Changing a nanobody against Francisella tularensis dihydrofolate reductase

The target was dihydrofolate reductase from Francisella tularensis.

Target sequence, possibly only part of the enzyme: DLKNLKKITENKYIVICRKTFESIGRPLPNRKNIILTRNKEYKQDKCLIINSNQDILNYAESKPHYEIFIIARAQIYKEYLKYADRVYIT

Starting nanobody sequence, numbered sequentially rather than by an antibody scheme: EVQLQASGGGLVQPGGSLRLSCAASGITLSDYNVSWYRQAPGKQREVVATIQTDGDTKYQDSVEGRFTISRDMAKNTVYLQMNSLKPEDTAVYFCNADGFYDSPDEYWGQGTQVTVSS

Structure prediction before any mutation:
């Protein structure tokens, strides 16, 4: 749930699919909010926008000192199985 | 305008020490995760040391125990103290500031050359 999600991801980097982000309604404080969307025109204040799964992998490889969580809904989690060691299913 | 100014590199013999400085203007470094990266000729840039906004530090295995990252909030500066230097530490060193919620931007400094040779 959102309360548990906030606790385990505090001071971490989080990647949120656009639709999940829109359901939450605002960036979560005290962490780096990264929105995954294929829409290259998408803008969201206080968030980094990444446009593909490969770009997320490249970003994560560039940041080996940081823990990065991927926030995914159950029905789409298999798209992230190759990144699965860090998937939180809502 | 945001600027990160890296300095303190030089030529040093194996076993020697150097202190690198990354001084910032236009941002407050304590609001950022600050890392030192290095890039040796023909190799990819790699993270060496990181100090997070809460003060937690992390190091690449090959430098742990020899390098210390620290910050001076009054001078808005992050340091990398490099002791027991080895030829393998020869590289251009870069500082990086990566922002969080209120400051999501990422900034890179110019590199400073460190050369360890006899």
């Amino acid at each position: 749930d959102l309360k548990n999600l906030k606790k385990i991801t505090e001071n971490k980097y989080i990647v949120i699919c656009r639709k999940t982000f829109e359901s939450i309604g605002r960036p979560l404080p005290n962490r780096k909010n990264i929105i995954l969307t294929r829409n290259k025109e998408y803008k969201q204040d206080k968030c980094l926008i990444i446009n593909s799964n490969q770009d997320i992998l490249n970003y994560a490889e560039s940041k080996p000192h940081y823990e990065i969580f991927i926030i995914a809904r159950a029905q789409i989690y298999k798209e992230y199985l190759k990144y699965a060691d860090r998937v939180y299913i809502t | 305008e945001v600027q990160l100014q890296a300095s303190g590199g030089g030529l040093v013999q194996p076993g020697g020490s150097l202190r690198l400085s990354c001084a910032a203007s236009g941002i407050t470094l304590s609001d950022y995760n600050v890392s030192w990266y290095r890039q040796a000729p023909g190799k990819q840039r790699e993270v060496v040391a990181t100090i997070q906004t809460d003060g937690d530090t992390k190091y690449q295995d090959s430098v742990e125990g020899r390098f210390t990252i620290s910050r001076d909030m009054a001078k808005n500066t992050v340091y990398l103290q490099m002791n027991s230097l080895k030829p393998e530490d020869t590289a251009v060193y870069f500082c990086n500031a990566d922002g969080f919620y209120d400051s999501p931007d990422e900034y890179w400094g110019q590199g400073t050359q460190v050369t360890v040779s006899s």

All structures and binding effects here were predicted by a model, so experiments might show something different.

Round 1 made two changes in the binder's CDR3 loop, Asp98Thr and Tyr101Met. Asp98 had formed a hydrogen bond to target Tyr13 and salt bridges with target Lys32 and Lys63, while Tyr101 had rested on a target loop at Pro27, Leu28 and Pro29. The pair left the binder's predicted hold looser than that of the starting nanobody, which remained the working design. The model could not place the variant with confidence, so there were no new contacts to inspect. Losing either the charge or the ring could have been responsible.

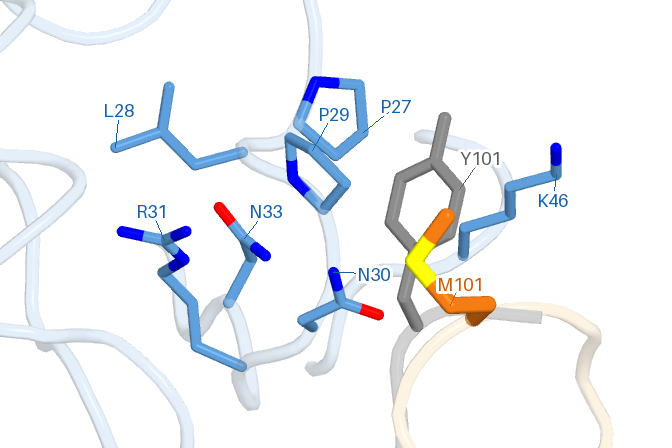
Tyr101Met is shown near target Pro27, Leu28 and Pro29, with the old side chain gray, the new one orange and target residues blue. Dashes in these pictures mark polar contacts in a single prediction; the description keeps to bonds found in a majority of the models.

Round 2 tried Asn96Ser, at a CDR3 residue that had only grazed target Lys63. Per the model, the change probably impaired recognition of the target, and it was dropped. No reliable structure emerged, and so faint an original contact did not explain the loss.

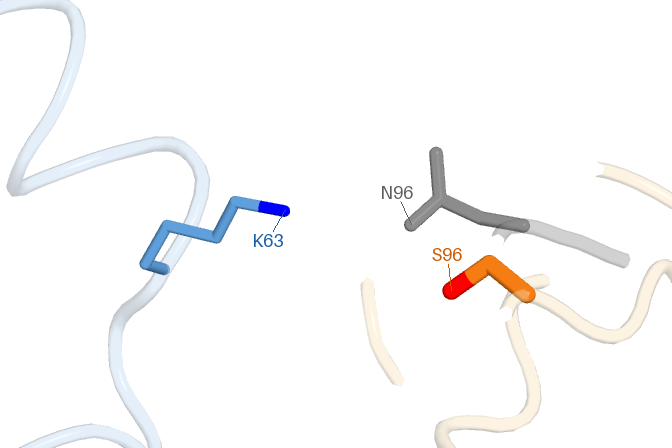
Asn96Ser is shown with target Lys63.

Round 3 combined Gln52Phe in CDR2 with Phe100Leu in CDR3. Gln52 had lain against target Tyr66, and Phe100 against target Asn11, Tyr13, Arg31 and Lys32. Compared with the working design, predicted binding was about equivalent, and the pair was not kept. Phe52 reached target His65 as well as Tyr66, and Leu100 touched target Asn30, Arg31 and Lys32. Binder Asp98 gained contact with target Tyr66 while binder Thr50 lost it, and the hydrogen bonds from binder Asn33 to target Tyr13 and binder Ser35 to target Tyr66 disappeared. Gains and losses may have roughly cancelled.

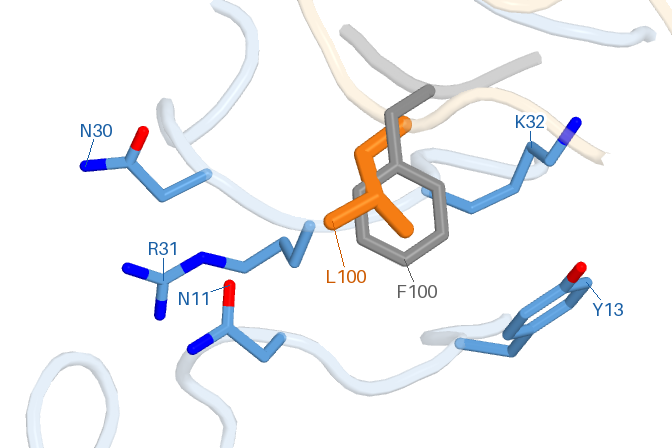
Phe100Leu is shown among target Asn11, Tyr13, Asn30, Arg31 and Lys32.

Round 4 introduced Gly99Ser in CDR3, where the glycine backbone had made a hydrogen bond to target Lys32. Under this change, modelled binding was worse, and glycine stayed. The new complex was too uncertain to interpret. Serine has the same backbone groups, but glycine allows conformations and close approaches that a side chain hinders, which may have mattered here.

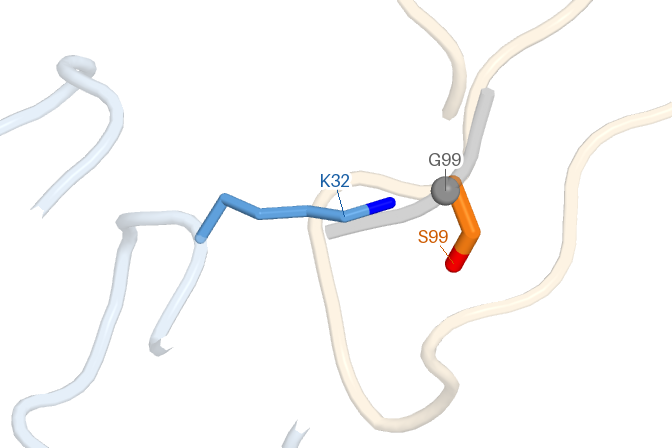
Gly99Ser is shown beside target Lys32.

Round 5 tested Lys58Gly, removing a CDR2 side chain that had leaned on target His65. Upon this change, the complex was predicted to form less readily, so lysine was retained. No dependable arrangement was found. Lost packing against the histidine, or a more flexible binder backbone, might have been the cause.

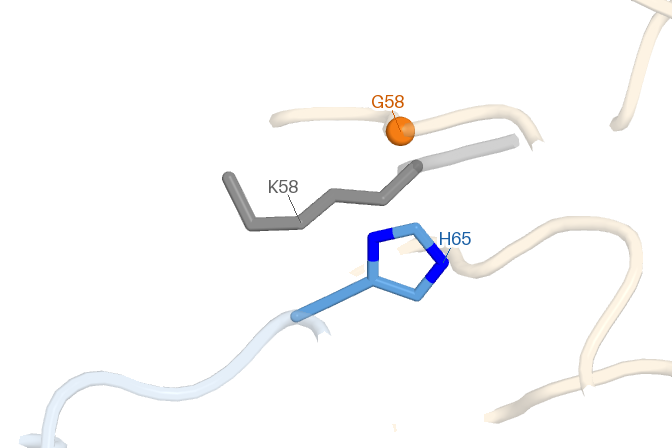
Lys58Gly is shown with target His65.

Round 6 made the single change Tyr101Thr, replacing the CDR3 ring that had covered target Pro27, Leu28 and Pro29. This left the computed hold about as it was, and the working design kept tyrosine. Thr101 made hydrogen bonds to the target backbone at Leu28, Asn30 and Arg31, and to the target's Asn33. It also touched target Pro29 and Lys46 and bonded backbone to backbone with target Arg31, while the binder's own Asn33 lost its bond to target Tyr13. A small hydroxyl-bearing residue apparently compensated for the ring by engaging the loop's polar groups.

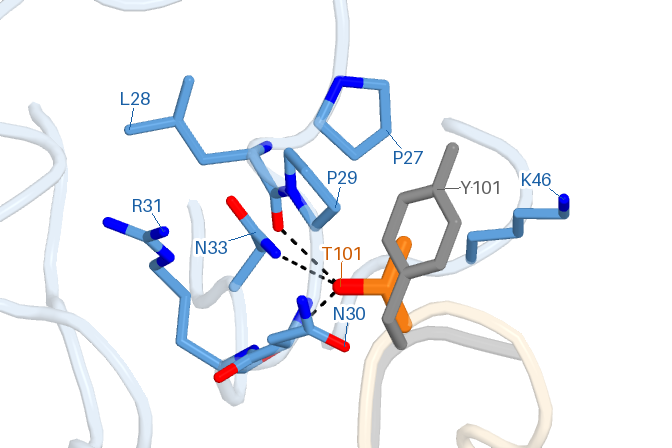
Tyr101Thr is shown with target Pro27 through Arg31, Asn33 and Lys46.

Round 7 paired Thr50Val in CDR2 with Phe100Ser in CDR3. Thr50 had hydrogen-bonded to target His65 and sat against both His65 and Tyr66, and Phe100 had contacted target Asn11, Tyr13, Arg31 and Lys32. According to the model, the pair probably impaired recognition, and it was discarded. The binder's position was left uncertain. Valine removed a hydroxyl without adding bulk, and serine removed a broad nonpolar surface, but their effects could not be separated.

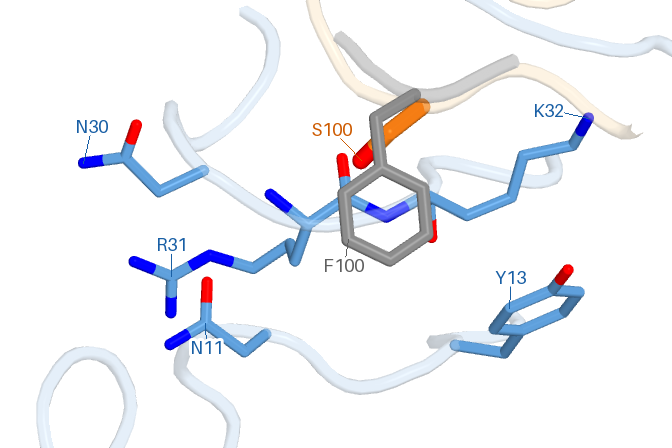
Phe100Ser is shown among target Asn11, Tyr13, Asn30, Arg31 and Lys32.

Round 8 tried Asp102Thr in CDR3, where the aspartate had formed a salt bridge with target Lys46. Against the working design, predicted binding was far stronger, and this variant became the new working design. Thr102 only brushed Lys46, and binder Asp98 lost its salt bridge with target Lys63, so the contacts did not explain the gain. One possibility was that Asp102 had paid more to shed its surrounding water than its salt bridge returned. Another was that threonine better suited the loop's bound shape.

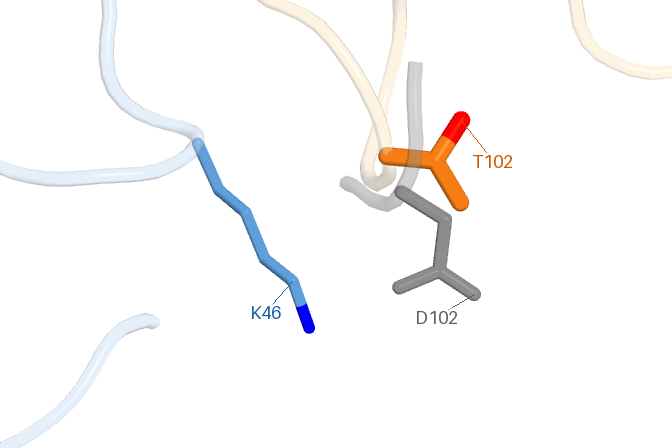
Asp102Thr is shown beside target Lys46.

Round 9 added Thr50Trp in CDR2 and Phe100Leu in CDR3 to the design carrying Thr102. Thr50 had touched target His65 and Tyr66, with a hydrogen bond to the histidine, and Phe100 had lain against target Asn11, Tyr13, Asn30, Arg31 and Lys32. Under these changes, computed binding was better, and both joined the working design.

Trp50 lay against the same target rings without the hydrogen bond, while Leu100 kept the phenylalanine's neighbours and added a backbone-to-backbone bond with target Lys32. Hydrogen bonds also appeared from binder Ser35 to target His65 and from the backbone of binder Pro104 to target Lys32. In exchange, binder Tyr37 and Lys58 lost their bonds to the target backbone at Ser62 and His65, respectively, and binder Val47 parted from target Pro64. Tryptophan's broad face may have suited the aromatic patch, and leucine may have let CDR3 settle against Lys32, but neither change was tested alone.

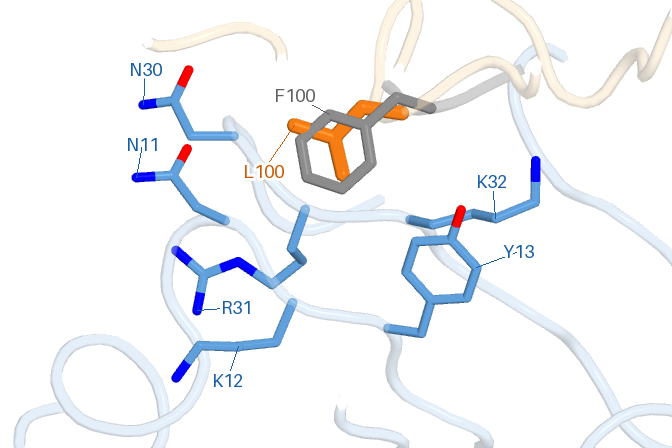
Phe100Leu is shown with target Asn11 through Tyr13 and Asn30 through Lys32.

Round 10 made two CDR2 changes, Trp50Arg and Asp54Leu. Trp50 had rested on target His65 and Tyr66, whereas Asp54 had scarcely reached target Asn11. With these changes, the complex was predicted to form far less readily, and neither was kept. The model gave no trustworthy placement. Trading an aromatic face for a positive charge near target Lys63 was a plausible cause, although Asp54Leu could also have contributed.

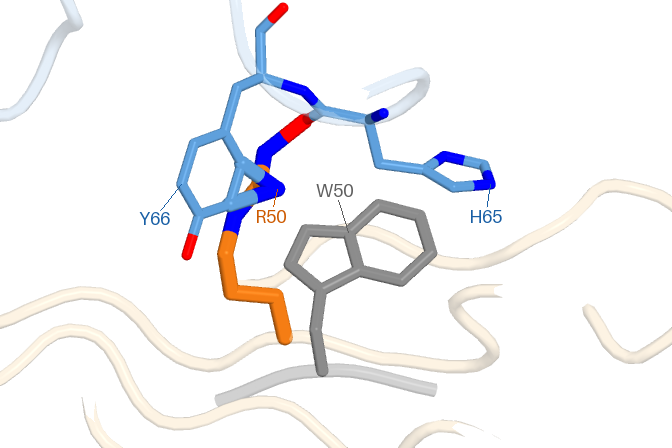
Trp50Arg is shown with target His65 and Tyr66.

Round 11 tested Pro104Leu in CDR3. The proline had nestled against target Lys46, Cys47 and Leu48, with its backbone hydrogen-bonded to target Lys32. The change left the predicted hold far looser, so proline stayed. Leu104 retained only the contacts with Lys46 and Cys47. Binder Asp98 also lost a hydrogen bond it had by then formed with target Tyr59, and binder Tyr101 came away from target Pro27 and Leu28. These scattered losses suggested that proline's rigid ring had helped organize the whole loop.

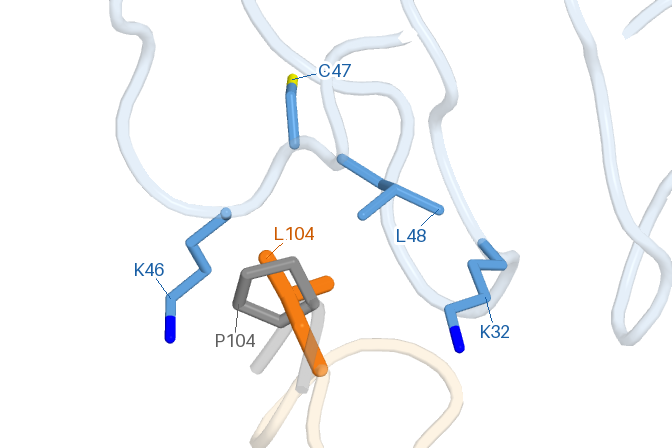
Pro104Leu is shown with target Lys32, Lys46, Cys47 and Leu48.

Round 12 introduced Thr53Phe at a CDR2 position that had made only glancing contact with target Asn11. Per the model, it probably impaired recognition severely, and it was set aside. Phe53 pressed against target Asn11 and Asn30, but binder Leu100 lost contact with Asn11 and binder Asp98 lost its bond to target Tyr59. The bulky ring may have gained its contacts by disturbing the fit of CDR3.

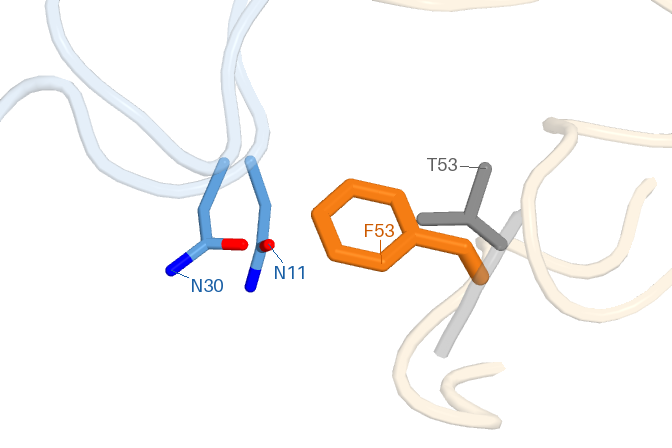
Thr53Phe is shown near target Asn11 and Asn30.

Round 13 tried Tyr101Ile in CDR3, where the tyrosine had by now spanned target Pro27, Leu28, Pro29 and Lys46. Relative to the working design, modelled binding was far weaker, and tyrosine was retained. Ile101 merely skimmed target Asn30, and binder Leu100 lost its contact with that residue. Isoleucine seemed to offer neither tyrosine's reach nor the hydroxyl with which threonine had apparently compensated, although threonine had been tested in an earlier working design.

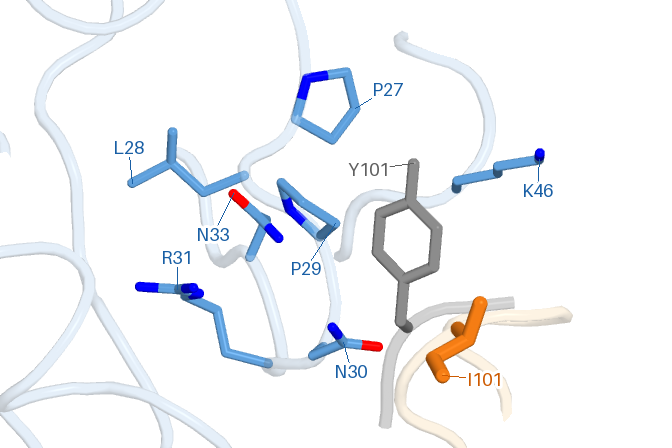
Tyr101Ile is shown with target Pro27 through Arg31, Asn33 and Lys46.

Round 14 combined Asn33Val in the binder's CDR1 with Leu100Glu in CDR3. Binder Asn33 had hydrogen-bonded to target Tyr13 and touched target Tyr66. Leu100 had sat among target Asn11, Tyr13, Asn30, Arg31 and Lys32, sharing a backbone bond with the lysine. Under this pair, binding was predicted to be far worse, and both were dropped. No clear binding geometry emerged. Valine could not supply the side-chain hydrogen bond, and burying glutamate may have been costly even near positive residues, so either change could have been responsible.

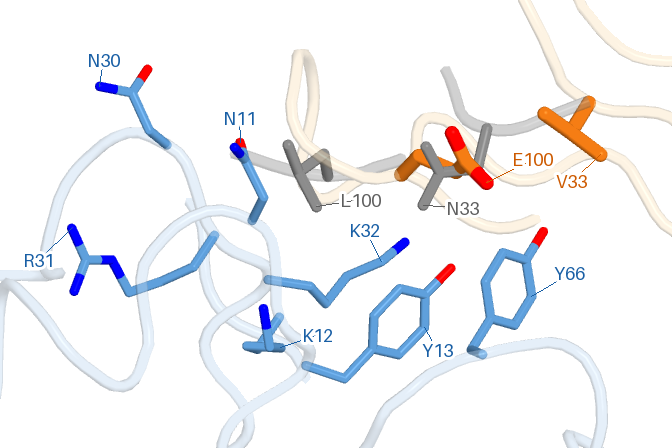
Leu100Glu and Asn33Val are shown with target Asn11 through Tyr13, Asn30 through Lys32, and Tyr66.

Round 15 tested Asp98Ile alone. This CDR3 aspartate had made hydrogen bonds to target Tyr13 and Tyr59 and a salt bridge with target Lys32. Upon the change, the modelled complex formed far less readily, and aspartate stayed. The variant could not be positioned reliably. Isoleucine, like the threonine in round 1, lacked the carboxylate, which suggested that this site needed a group able both to accept hydrogen bonds and to balance the lysine's charge.

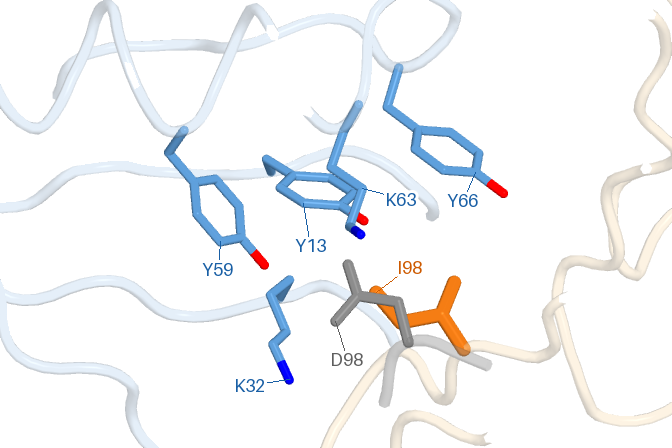
Asp98Ile is shown among target Tyr13, Lys32, Tyr59, Lys63 and Tyr66.

Round 16 paired Asn33Ile in the binder's CDR1 with Tyr101Val in CDR3. The asparagine had bonded to target Tyr13 and lain against target Tyr66, and the tyrosine had covered target Pro27, Leu28, Pro29 and Lys46. The pair left the expected hold far looser, and the working design was unchanged. The structure was too uncertain to reveal new contacts. Valine may have shared isoleucine's shortcomings at position 101, but the loss of the asparagine's amide could also have mattered.

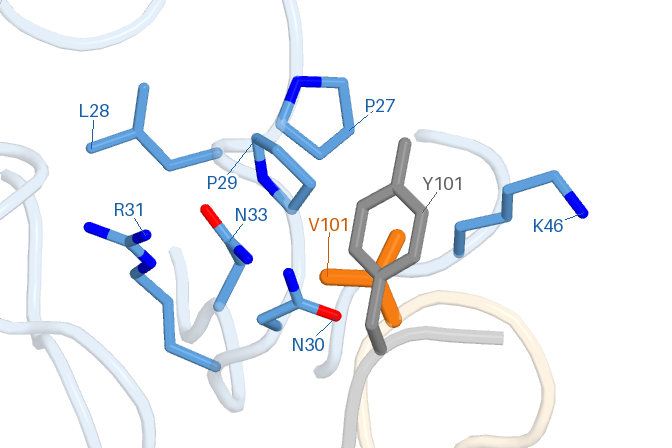
Tyr101Val is shown with target Pro27 through Arg31, Asn33 and Lys46.

The best design overall was the one from round 9, carrying Thr50Trp, Phe100Leu and Asp102Thr. It was predicted to bind far better than the starting nanobody, and its interface was modelled with confidence.

Final sequence: EVQLQASGGGLVQPGGSLRLSCAASGITLSDYNVSWYRQAPGKQREVVAWIQTDGDTKYQDSVEGRFTISRDMAKNTVYLQMNSLKPEDTAVYFCNADGLYTSPDEYWGQGTQVTVSS

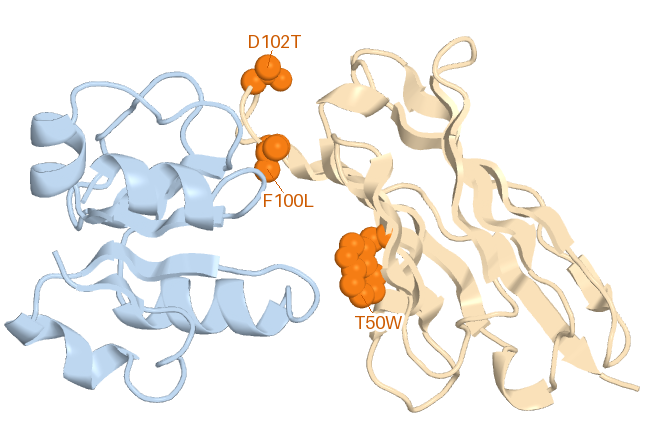
The whole final complex is shown with the target pale blue, the binder pale orange and the side chains that differ from the start as orange spheres.

The predictions favored an interface carried mainly by CDR3 around target Lys32. On the binder, that meant a carboxylate at 98 for target Lys32, Tyr13 and Tyr59, with glycine at 99 and proline at 104, probably to preserve the loop's shape. Position 100 did well with a sizeable nonpolar residue, leucine or phenylalanine. Position 101 suited tyrosine against target Pro27 through Pro29, with threonine a comparable alternative in the starting design. At 102, neutral threonine was strongly preferred to aspartate, the only gain traced to a single change. At target His65 and Tyr66, the favored binder offered tryptophan at 50, supported by framework Val47 and the polar Asn33 and Ser35, while its Glu106 paired with target Lys63.

The predictions argued against isoleucine at binder positions 98 and 101, serine at 99, leucine at 104 and a bulky ring at 53, and against trimming Asn96 or Lys58 despite their modest contacts. They also disfavored valine or arginine at 50, serine or glutamate at 100, and branched nonpolar residues at 33, though these were seen only in paired changes. Overall, they favored preserving the fit of CDR3 and its polar anchor at Asp98 over adding contacts at their expense.